# Tuning a nanobody against a MarR family transcriptional regulator

The starting design is a 126-residue nanobody (VHH) that lays its CDR2 and CDR3 loops, with some help from the framework, across a mostly helical patch of a DNA-binding MarR family transcriptional regulator. Every structure and every verdict on binding here comes from computation, not measurement.

Target sequence: MDNYDALKLDNQLCFAIYAASKEITKVYTPYLKELGLTYTQYITMLVIWEHEKISVKELGIKLLLDSGTLTPLLKKLEKMHLVTKQRDVTDERSVIITLTEYGLRLKDKAVDIPYKLFCRTELSIEEINYLKSTLYNLISKKKEESI

Starting nanobody: QVQLQESGGGLVQPGSSLRLSCAASGFEIEENSLHWVRQAPGKGPEWVSIIMGEEDLTNYATSVKGRFSISRDNPSKTLYLQMNSLRPEDSAVYYCARNAHLTLTYGGLSLSFDYRGQGTQVTVSS

This is the structural model for those sequences.
Amino acid sequence: MDNYDALKLDNQLCFAIYAASKEITKVYTPYLKELGLTYTQYITMLVIWEHEKISVKELGIKLLLDSGTLTPLLKKLEKMHLVTKQRDVTDERSVIITLTEYGLRLKDKAVDIPYKLFCRTELSIEEINYLKSTLYNLISKKKEESI
Amino acid sequence: QVQLQESGGGLVQPGSSLRLSCAASGFEIEENSLHWVRQAPGKGPEWVSIIMGEEDLTNYATSVKGRFSISRDNPSKTLYLQMNSLRPEDSAVYYCARNAHLTLTYGGLSLSFDYRGQGTQVTVSS
């Protein structure tokens, strides 16, 4: 009997999540190339498209990213003319990200991407809902443990 | 002017097949997502299938996967739903719809669309 079966890669939940994340990101690649966006830029734009105007702090909360990661990302999006950055007139410590008209027009080119992913993955709606629920519960449980 | 018109419904026995058609006008069907949605009496709308993109990417609701097949013919601007092995629970008014928005949430699927047809009745009973 092999006392080390638990150490086999095939028995690792962590690898399954890691590998699935990479495979899903690859499915986005051809569609995001048409937008000129990387995956990380795309998910950042998803938040900005929803809010049109959002602080860097709140953007970091929604993306689960810190400011050290966000600053170069947002600088690149600004260089691409998709967003602008301004200090909040009422609070100079707060940086506000605002969607440009060019950035808003790019949203129209992106609307089909979630549905193409739905088709490409061939997952059912039930499987998607189950996976999202389970993964977000995992993320939320980590936050509770840090209290 | 965008128009969608469904046809091909009818009364059939369980296990039968039907092919629904949807004639589209006023837009390029290959540049849009096209969907089948159905609604049984006393129930809300149920998303059935999608076709989109130049590759004819498809997906299906779990309740019909393996039995139904969506397709389209771009030159004739016609969408199809081949329904095999029909069951009484497939009885509904079937609609074709353009650019349905499928929002995946914790509790299910949120469905909206910009245009749909009048529907065609499918009744499966012995």

Numbering runs sequentially along each chain, without an antibody scheme. In CDR2, I50, M52 and L57 cover a target helix that presents D112, Y115, K116, F118, C119 and R120. Binder N59 hydrogen-bonds to the target backbone, and binder E55 forms a salt bridge with target R120. From the framework, W47 rests on target F118 and I125, while T62 hydrogen-bonds to target E126. CDR3 uses L102, L104, Y106 and L109 to reach from target Y115 across I125 to Y136.

Each design is made from the best one so far, the parent sequence, and judged against it.

## Design 1: N59Y+L109R

In CDR2, N59 hydrogen-bonds to the backbone of target F118 and L123 and lies against F118 and C119. In CDR3, L109 touches target I125. The predicted effect of the pair on binding is strongly unfavorable, and the parent sequence stays.

The variant cannot be placed reliably on the target. Tyrosine is probably too long to reproduce asparagine's hydrogen bonds, and arginine brings charge to a nonpolar contact, so either could be responsible.

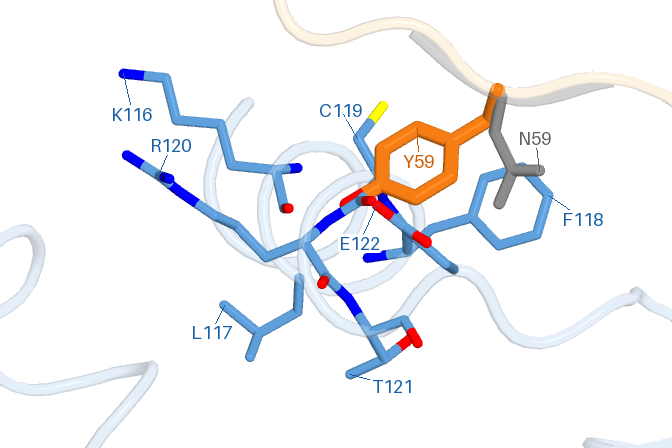
N59Y laid onto the earlier design's pose near target F118, C119 and R120, with the old side chain gray, the new one orange and target residues blue. Each close-up shows one of several predicted models, with close polar atoms joined by dashes; some don't hold up in repeat predictions, and the text doesn't count them.

## Design 2: T105Y

T105 in CDR3 only grazes target N129 and K132. Tyrosine here has a neutral influence on predicted binding and is not kept.

The ring grazes the same two residues. Extra size seems to offer little where it finds no surface to settle against.

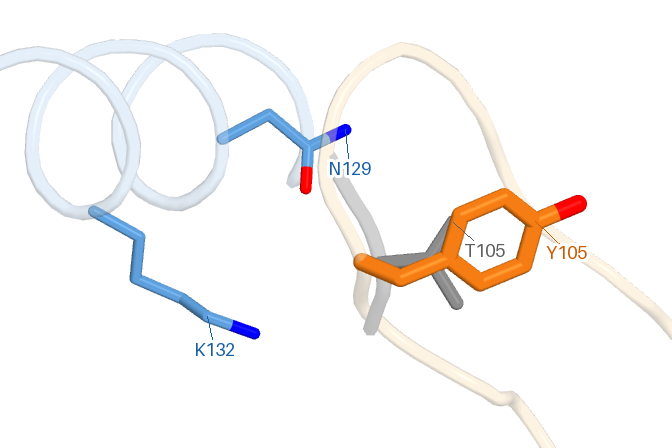
T105Y beside target N129 and K132.

## Design 3: L57W

L57 in CDR2 nestles against target K116, C119 and R120. Compared with the parent sequence, the tryptophan variant ranks far lower for predicted binding and is dropped.

No dependable bound model emerges. Lysine and arginine have long hydrocarbon stems that a leucine can lie along, and a rigid indole is probably too large for that space.

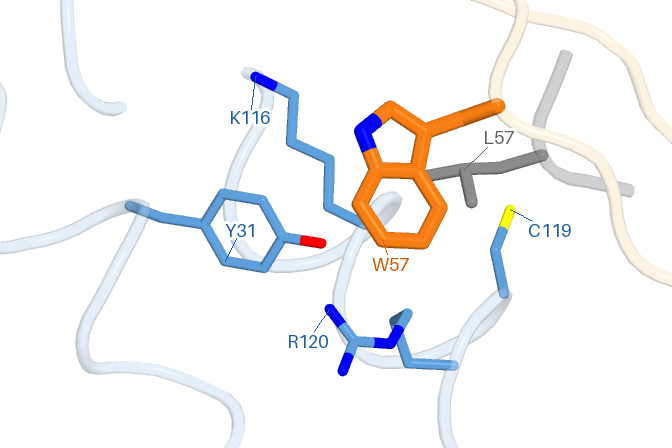
L57W with target Y31, K116, C119 and R120.

## Design 4: I50Y

I50 in CDR2 sits against target F118 and C119. Tyrosine is predicted to be highly unfavorable for binding, so isoleucine stays.

The nanobody's placement becomes uncertain. Position 50 lies in the middle of a nonpolar contact, where there is likely neither room for the ring nor a partner for its hydroxyl.

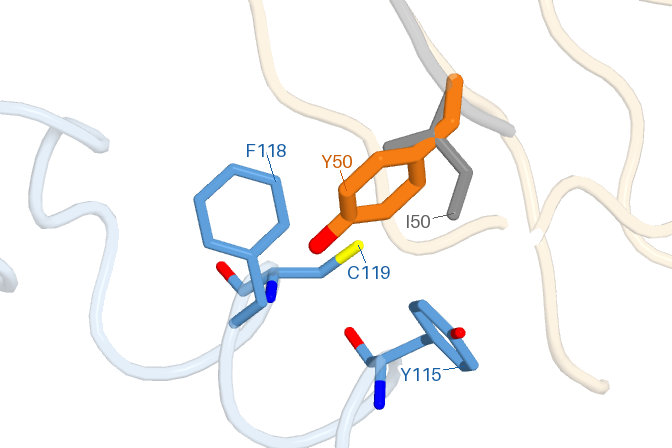
I50Y laid onto the earlier design's pose, with target Y115, F118 and C119.

## Design 5: L57W+Y106T

This design replaces CDR2's L57, which contacts target K116, C119 and R120, together with CDR3's Y106, which lies on target S133 and Y136. The combination strongly disfavors modelled binding and is discarded.

There is no trustworthy complex to inspect. L57W alone already causes a large drop, so this says little about the value of binder Y106.

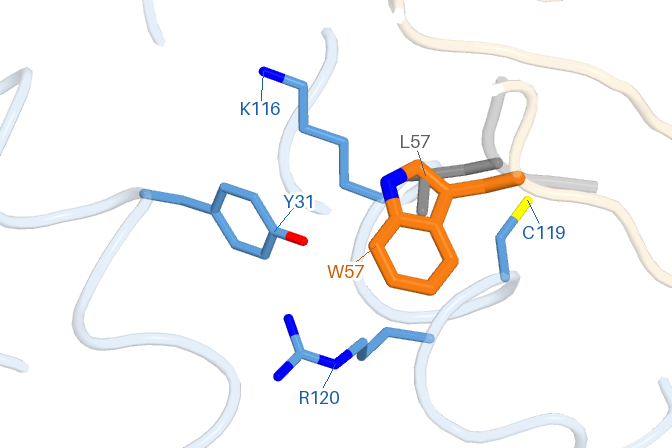
The L57W replacement of this pair, near target K116, C119 and R120.

## Design 6: M52I+H101R

M52 in CDR2 stretches over target D112, Y115, K116 and C119, while H101 in CDR3 just brushes target Y115. Set against the parent sequence, this variant ranks higher for predicted binding, and both replacements are carried forward.

I52 keeps only target D112 and K116, but R101 now lies against target Y115, as does binder I50. Branched isoleucine is less flexible than methionine and may cost less to hold in place, and arginine's flat guanidinium group generally suits aromatic rings. This comparison alone cannot divide the credit.

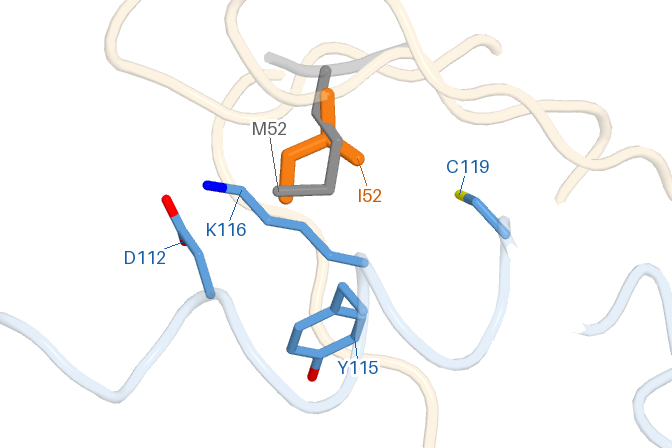
M52I with target D112, Y115, K116 and C119.

## Design 7: I52R

The binder's new I52 touches target D112 and K116. Arginine's computed effect on binding is strongly unfavorable, and it is not adopted.

The prediction settles on no convincing arrangement. A salt bridge to target D112 looks possible on paper, but the long cationic side chain may crowd the helix and be repelled by target K116.

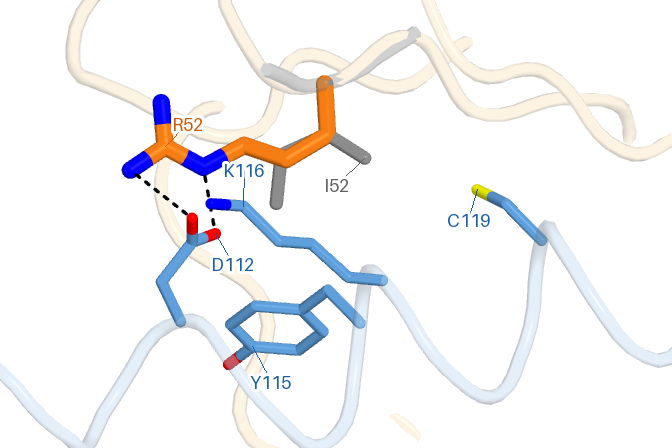
I52R near target D112 and K116.

## Design 8: N59I

Binder N59, which bonds to the backbone of target F118 and L123, is now replaced on its own. Isoleucine in this part of CDR2 heavily disfavors predicted binding, so asparagine remains.

No reliable binding mode is found. Isoleucine is of broadly similar size, but its side chain cannot hydrogen-bond. Together with design 1, this suggests that the amide anchors the nanobody where the target helix ends and leaves backbone groups available.

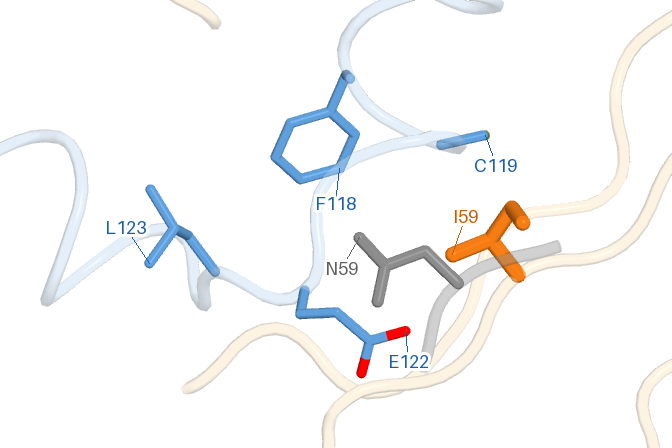
N59I with target F118, C119, E122 and L123.

## Design 9: G53S

G53 in CDR2 makes only glancing contact with target K116. Relative to the parent sequence, the serine variant ranks far lower for computed binding and is set aside.

S53 skims target D112, and binder I52 picks up target Y115. These contacts do not explain so large a loss. The loop may need a backbone conformation that glycine adopts more easily, but that is conjecture.

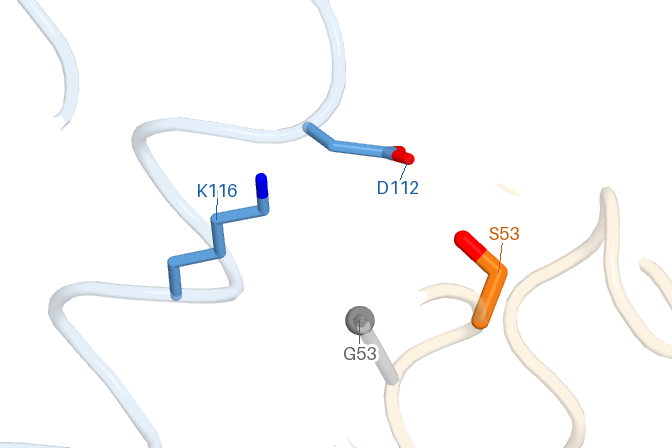
G53S beside target D112 and K116.

## Design 10: I52D+L57E

Two CDR2 residues become acids: I52, which meets target D112 and K116, and L57, which meets target K116, C119 and R120. The prediction for binding is very unfavorable, and neither is kept.

The complex is too uncertain to read. Although the target offers positive charges here, both replacements give up nonpolar packing and are costly to strip of water. D52 might also repel target D112. Their separate effects are unknown.

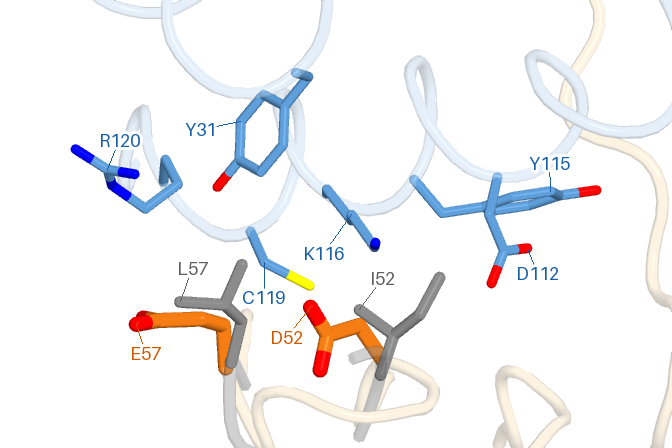
I52D+L57E with target D112, K116, C119 and R120.

## Design 11: L57D

Here binder L57 alone becomes an acid, facing target K116, C119 and R120. The replacement sharply disfavors binding in the model, and leucine stays.

Again no credible docked structure results. With both tryptophan and aspartate faring badly alone, the likeliest reading is that this site needs a medium-sized hydrophobic group, despite the charges around it.

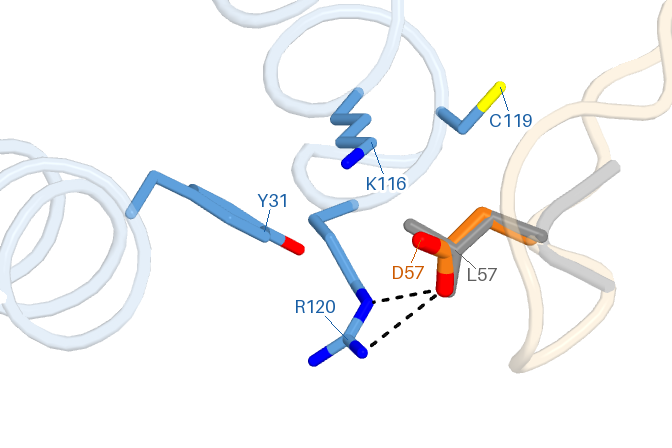
L57D near target K116, C119 and R120.

## Design 12: I52M

Binder I52, in contact with target D112 and K116, reverts to methionine while binder R101 stays. Benchmarked against the parent sequence, the variant ranks lower for predicted binding, so I52 is retained.

Methionine regains target Y115 and C119, and binder I50 loses target Y115. This isolates one half of design 6: with R101 present, isoleucine makes its own contribution. Methionine touches more residues, yet the compact side chain apparently fits better among its neighbours.

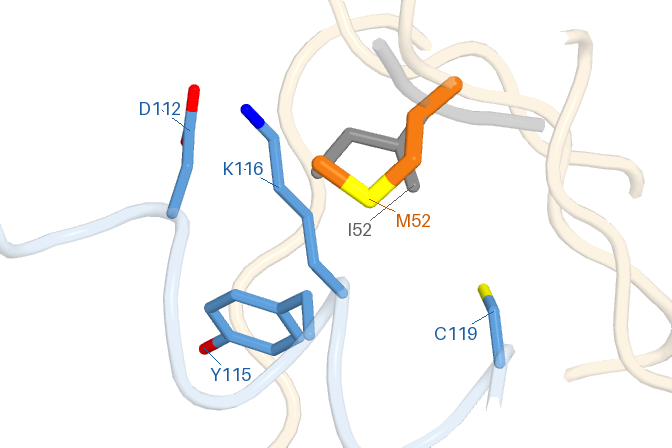
I52M with target D112, Y115, K116 and C119.

## Design 13: I50L

In the parent sequence, binder I50 rests on target Y115 and C119. Its isomer leucine is unfavorable for predicted binding and is not carried forward.

L50 contacts target F118 and C119 instead. Since size and hydrophobicity hardly change, shape is the probable cause. A snug site that prefers isoleucine's branching would also account for the larger loss with tyrosine.

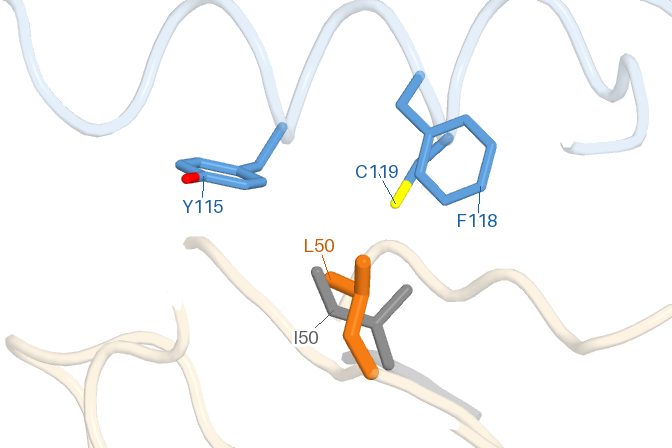
I50L with target Y115, F118 and C119.

## Design 14: L102F

L102 in CDR3 has only a faint contact with target Y115 in the current parent sequence. Phenylalanine at this position favors predicted binding, and the variant becomes the new parent sequence.

F102 packs against target Y115, F118 and I125, and its backbone hydrogen-bonds to Y115, as leucine's does in the starting design. Binder R101 gains a salt bridge to target D112, while binder I50 lets go of target Y115. The larger ring plausibly fills this aromatic and aliphatic patch and steadies the loop around it.

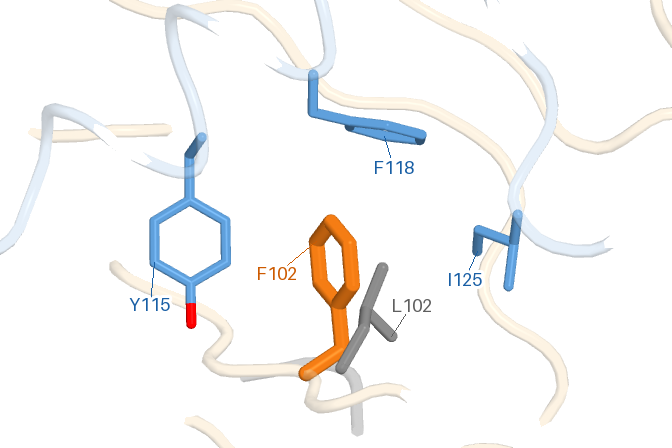
L102F with target Y115, F118 and I125.

## Design 15: G108N

G108 in CDR3 has no lasting contact with the target. The asparagine variant ranks about level with the parent sequence for predicted binding, so glycine stays.

N108 finds no partner either. Binder L104 loses its contact with target N129, apparently at little cost.

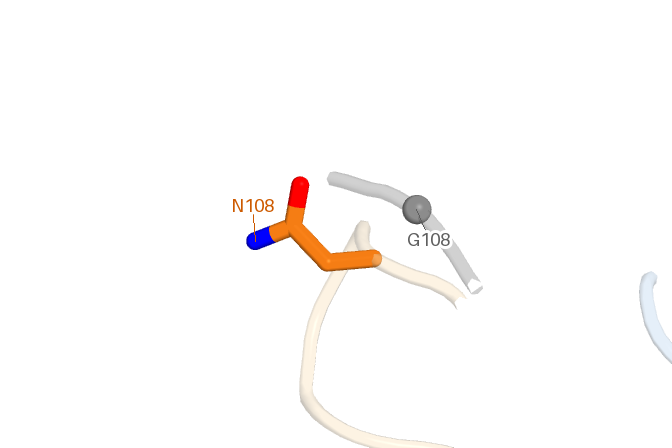
G108N, with no target residue close enough to be drawn.

## Design 16: G108N+S110Y

Neither G108 nor S110 in CDR3 engages the target consistently. Replacing both has essentially no effect on computed binding, and the parent sequence stands.

Both new side chains remain off the interface, which is presumably why even a bulky tyrosine is tolerated.

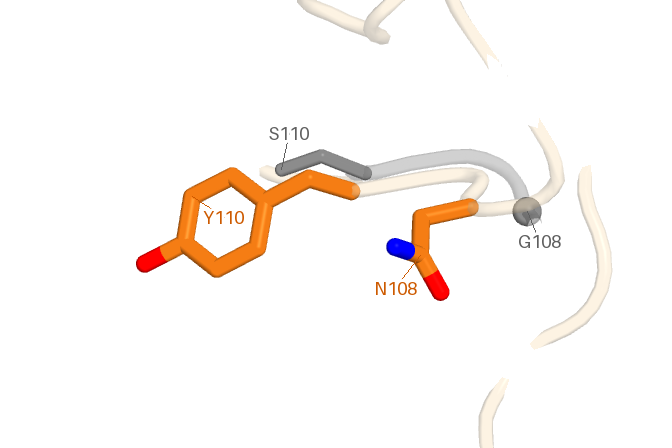
G108N+S110Y, with no target residue near enough to show.

## Design 17: G108N+L111F

L111, like G108, is a CDR3 residue without a stable target contact. The paired replacements have a neutral influence on modelled binding and are not kept.

Neither new residue takes hold of the target, and binder L104 loses its packing against target I125. An added ring seems useful only where a matching surface is within reach.

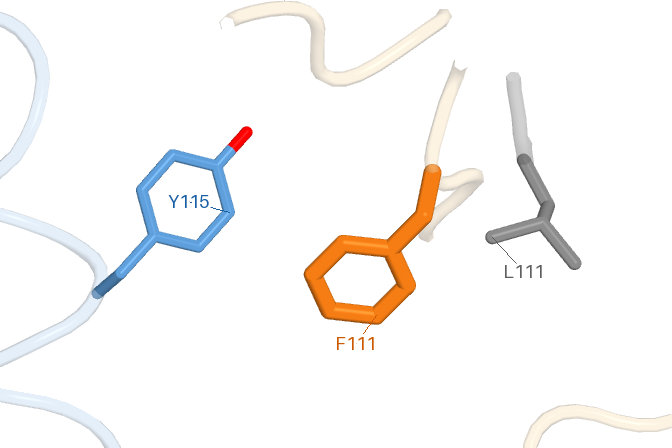
L111F with target Y115.

## Design 18: D56G+L111F

D56 in CDR2 and L111 in CDR3 both lack persistent target contacts. Next to the parent sequence, the double variant ranks about equally for predicted binding, and the parent sequence is retained.

G56 and F111 stay clear of the target, and binder L104 slips off target N129. Position 56 appears tolerant even though it adjoins the sensitive L57.

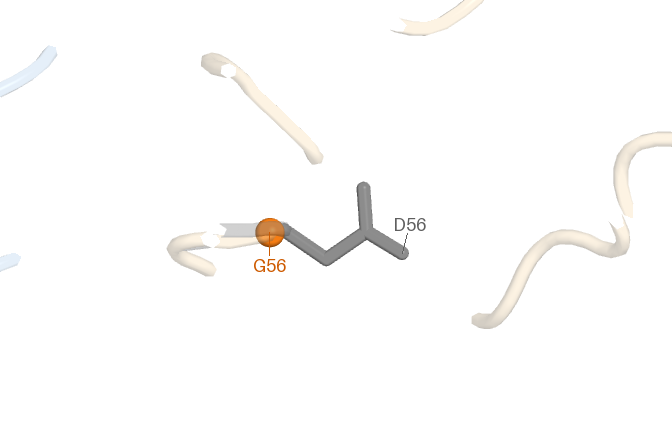
D56G, with no target residue within drawing distance.

## The final design and what this target wants

The best design overall is design 14, which carries M52I+H101R+L102F. It ranks far above the start for predicted binding, and its interface is modelled with moderate confidence.

Final nanobody: QVQLQESGGGLVQPGSSLRLSCAASGFEIEENSLHWVRQAPGKGPEWVSIIIGEEDLTNYATSVKGRFSISRDNPSKTLYLQMNSLRPEDSAVYYCARNARFTLTYGGLSLSFDYRGQGTQVTVSS

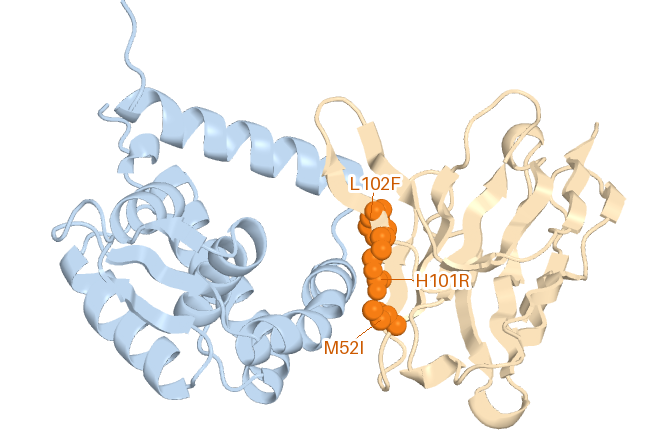
The whole final complex, with the target pale blue, the binder pale orange and the side chains of M52I+H101R+L102F as orange spheres.

The predictions favor closely fitted aliphatic side chains along the target helix from D112 to R120: isoleucine at binder positions 50 and 52, and leucine at 57. They also favor keeping binder G53, along with N59 and its hydrogen bonds to the backbone of target F118 and L123.

In CDR3 they favor phenylalanine at 102, against target Y115, F118 and I125. Arginine at 101 suits target D112 and Y115 in the model, although its benefit is never isolated. Binder W47, L104 and L109 complete the nonpolar cover around target I125, while framework T62 and K65 hydrogen-bond to target E126 and the backbone of E122, respectively.

The predictions argue against large rings at binder positions 50 and 57, against charge at 52 or 57, and against giving up N59 or G53. The replacements tried at 56, 105, 108, 110 and 111 make little difference. On this patch, a charged target residue nearby is a poor reason to trade away a well-fitting hydrophobic side chain.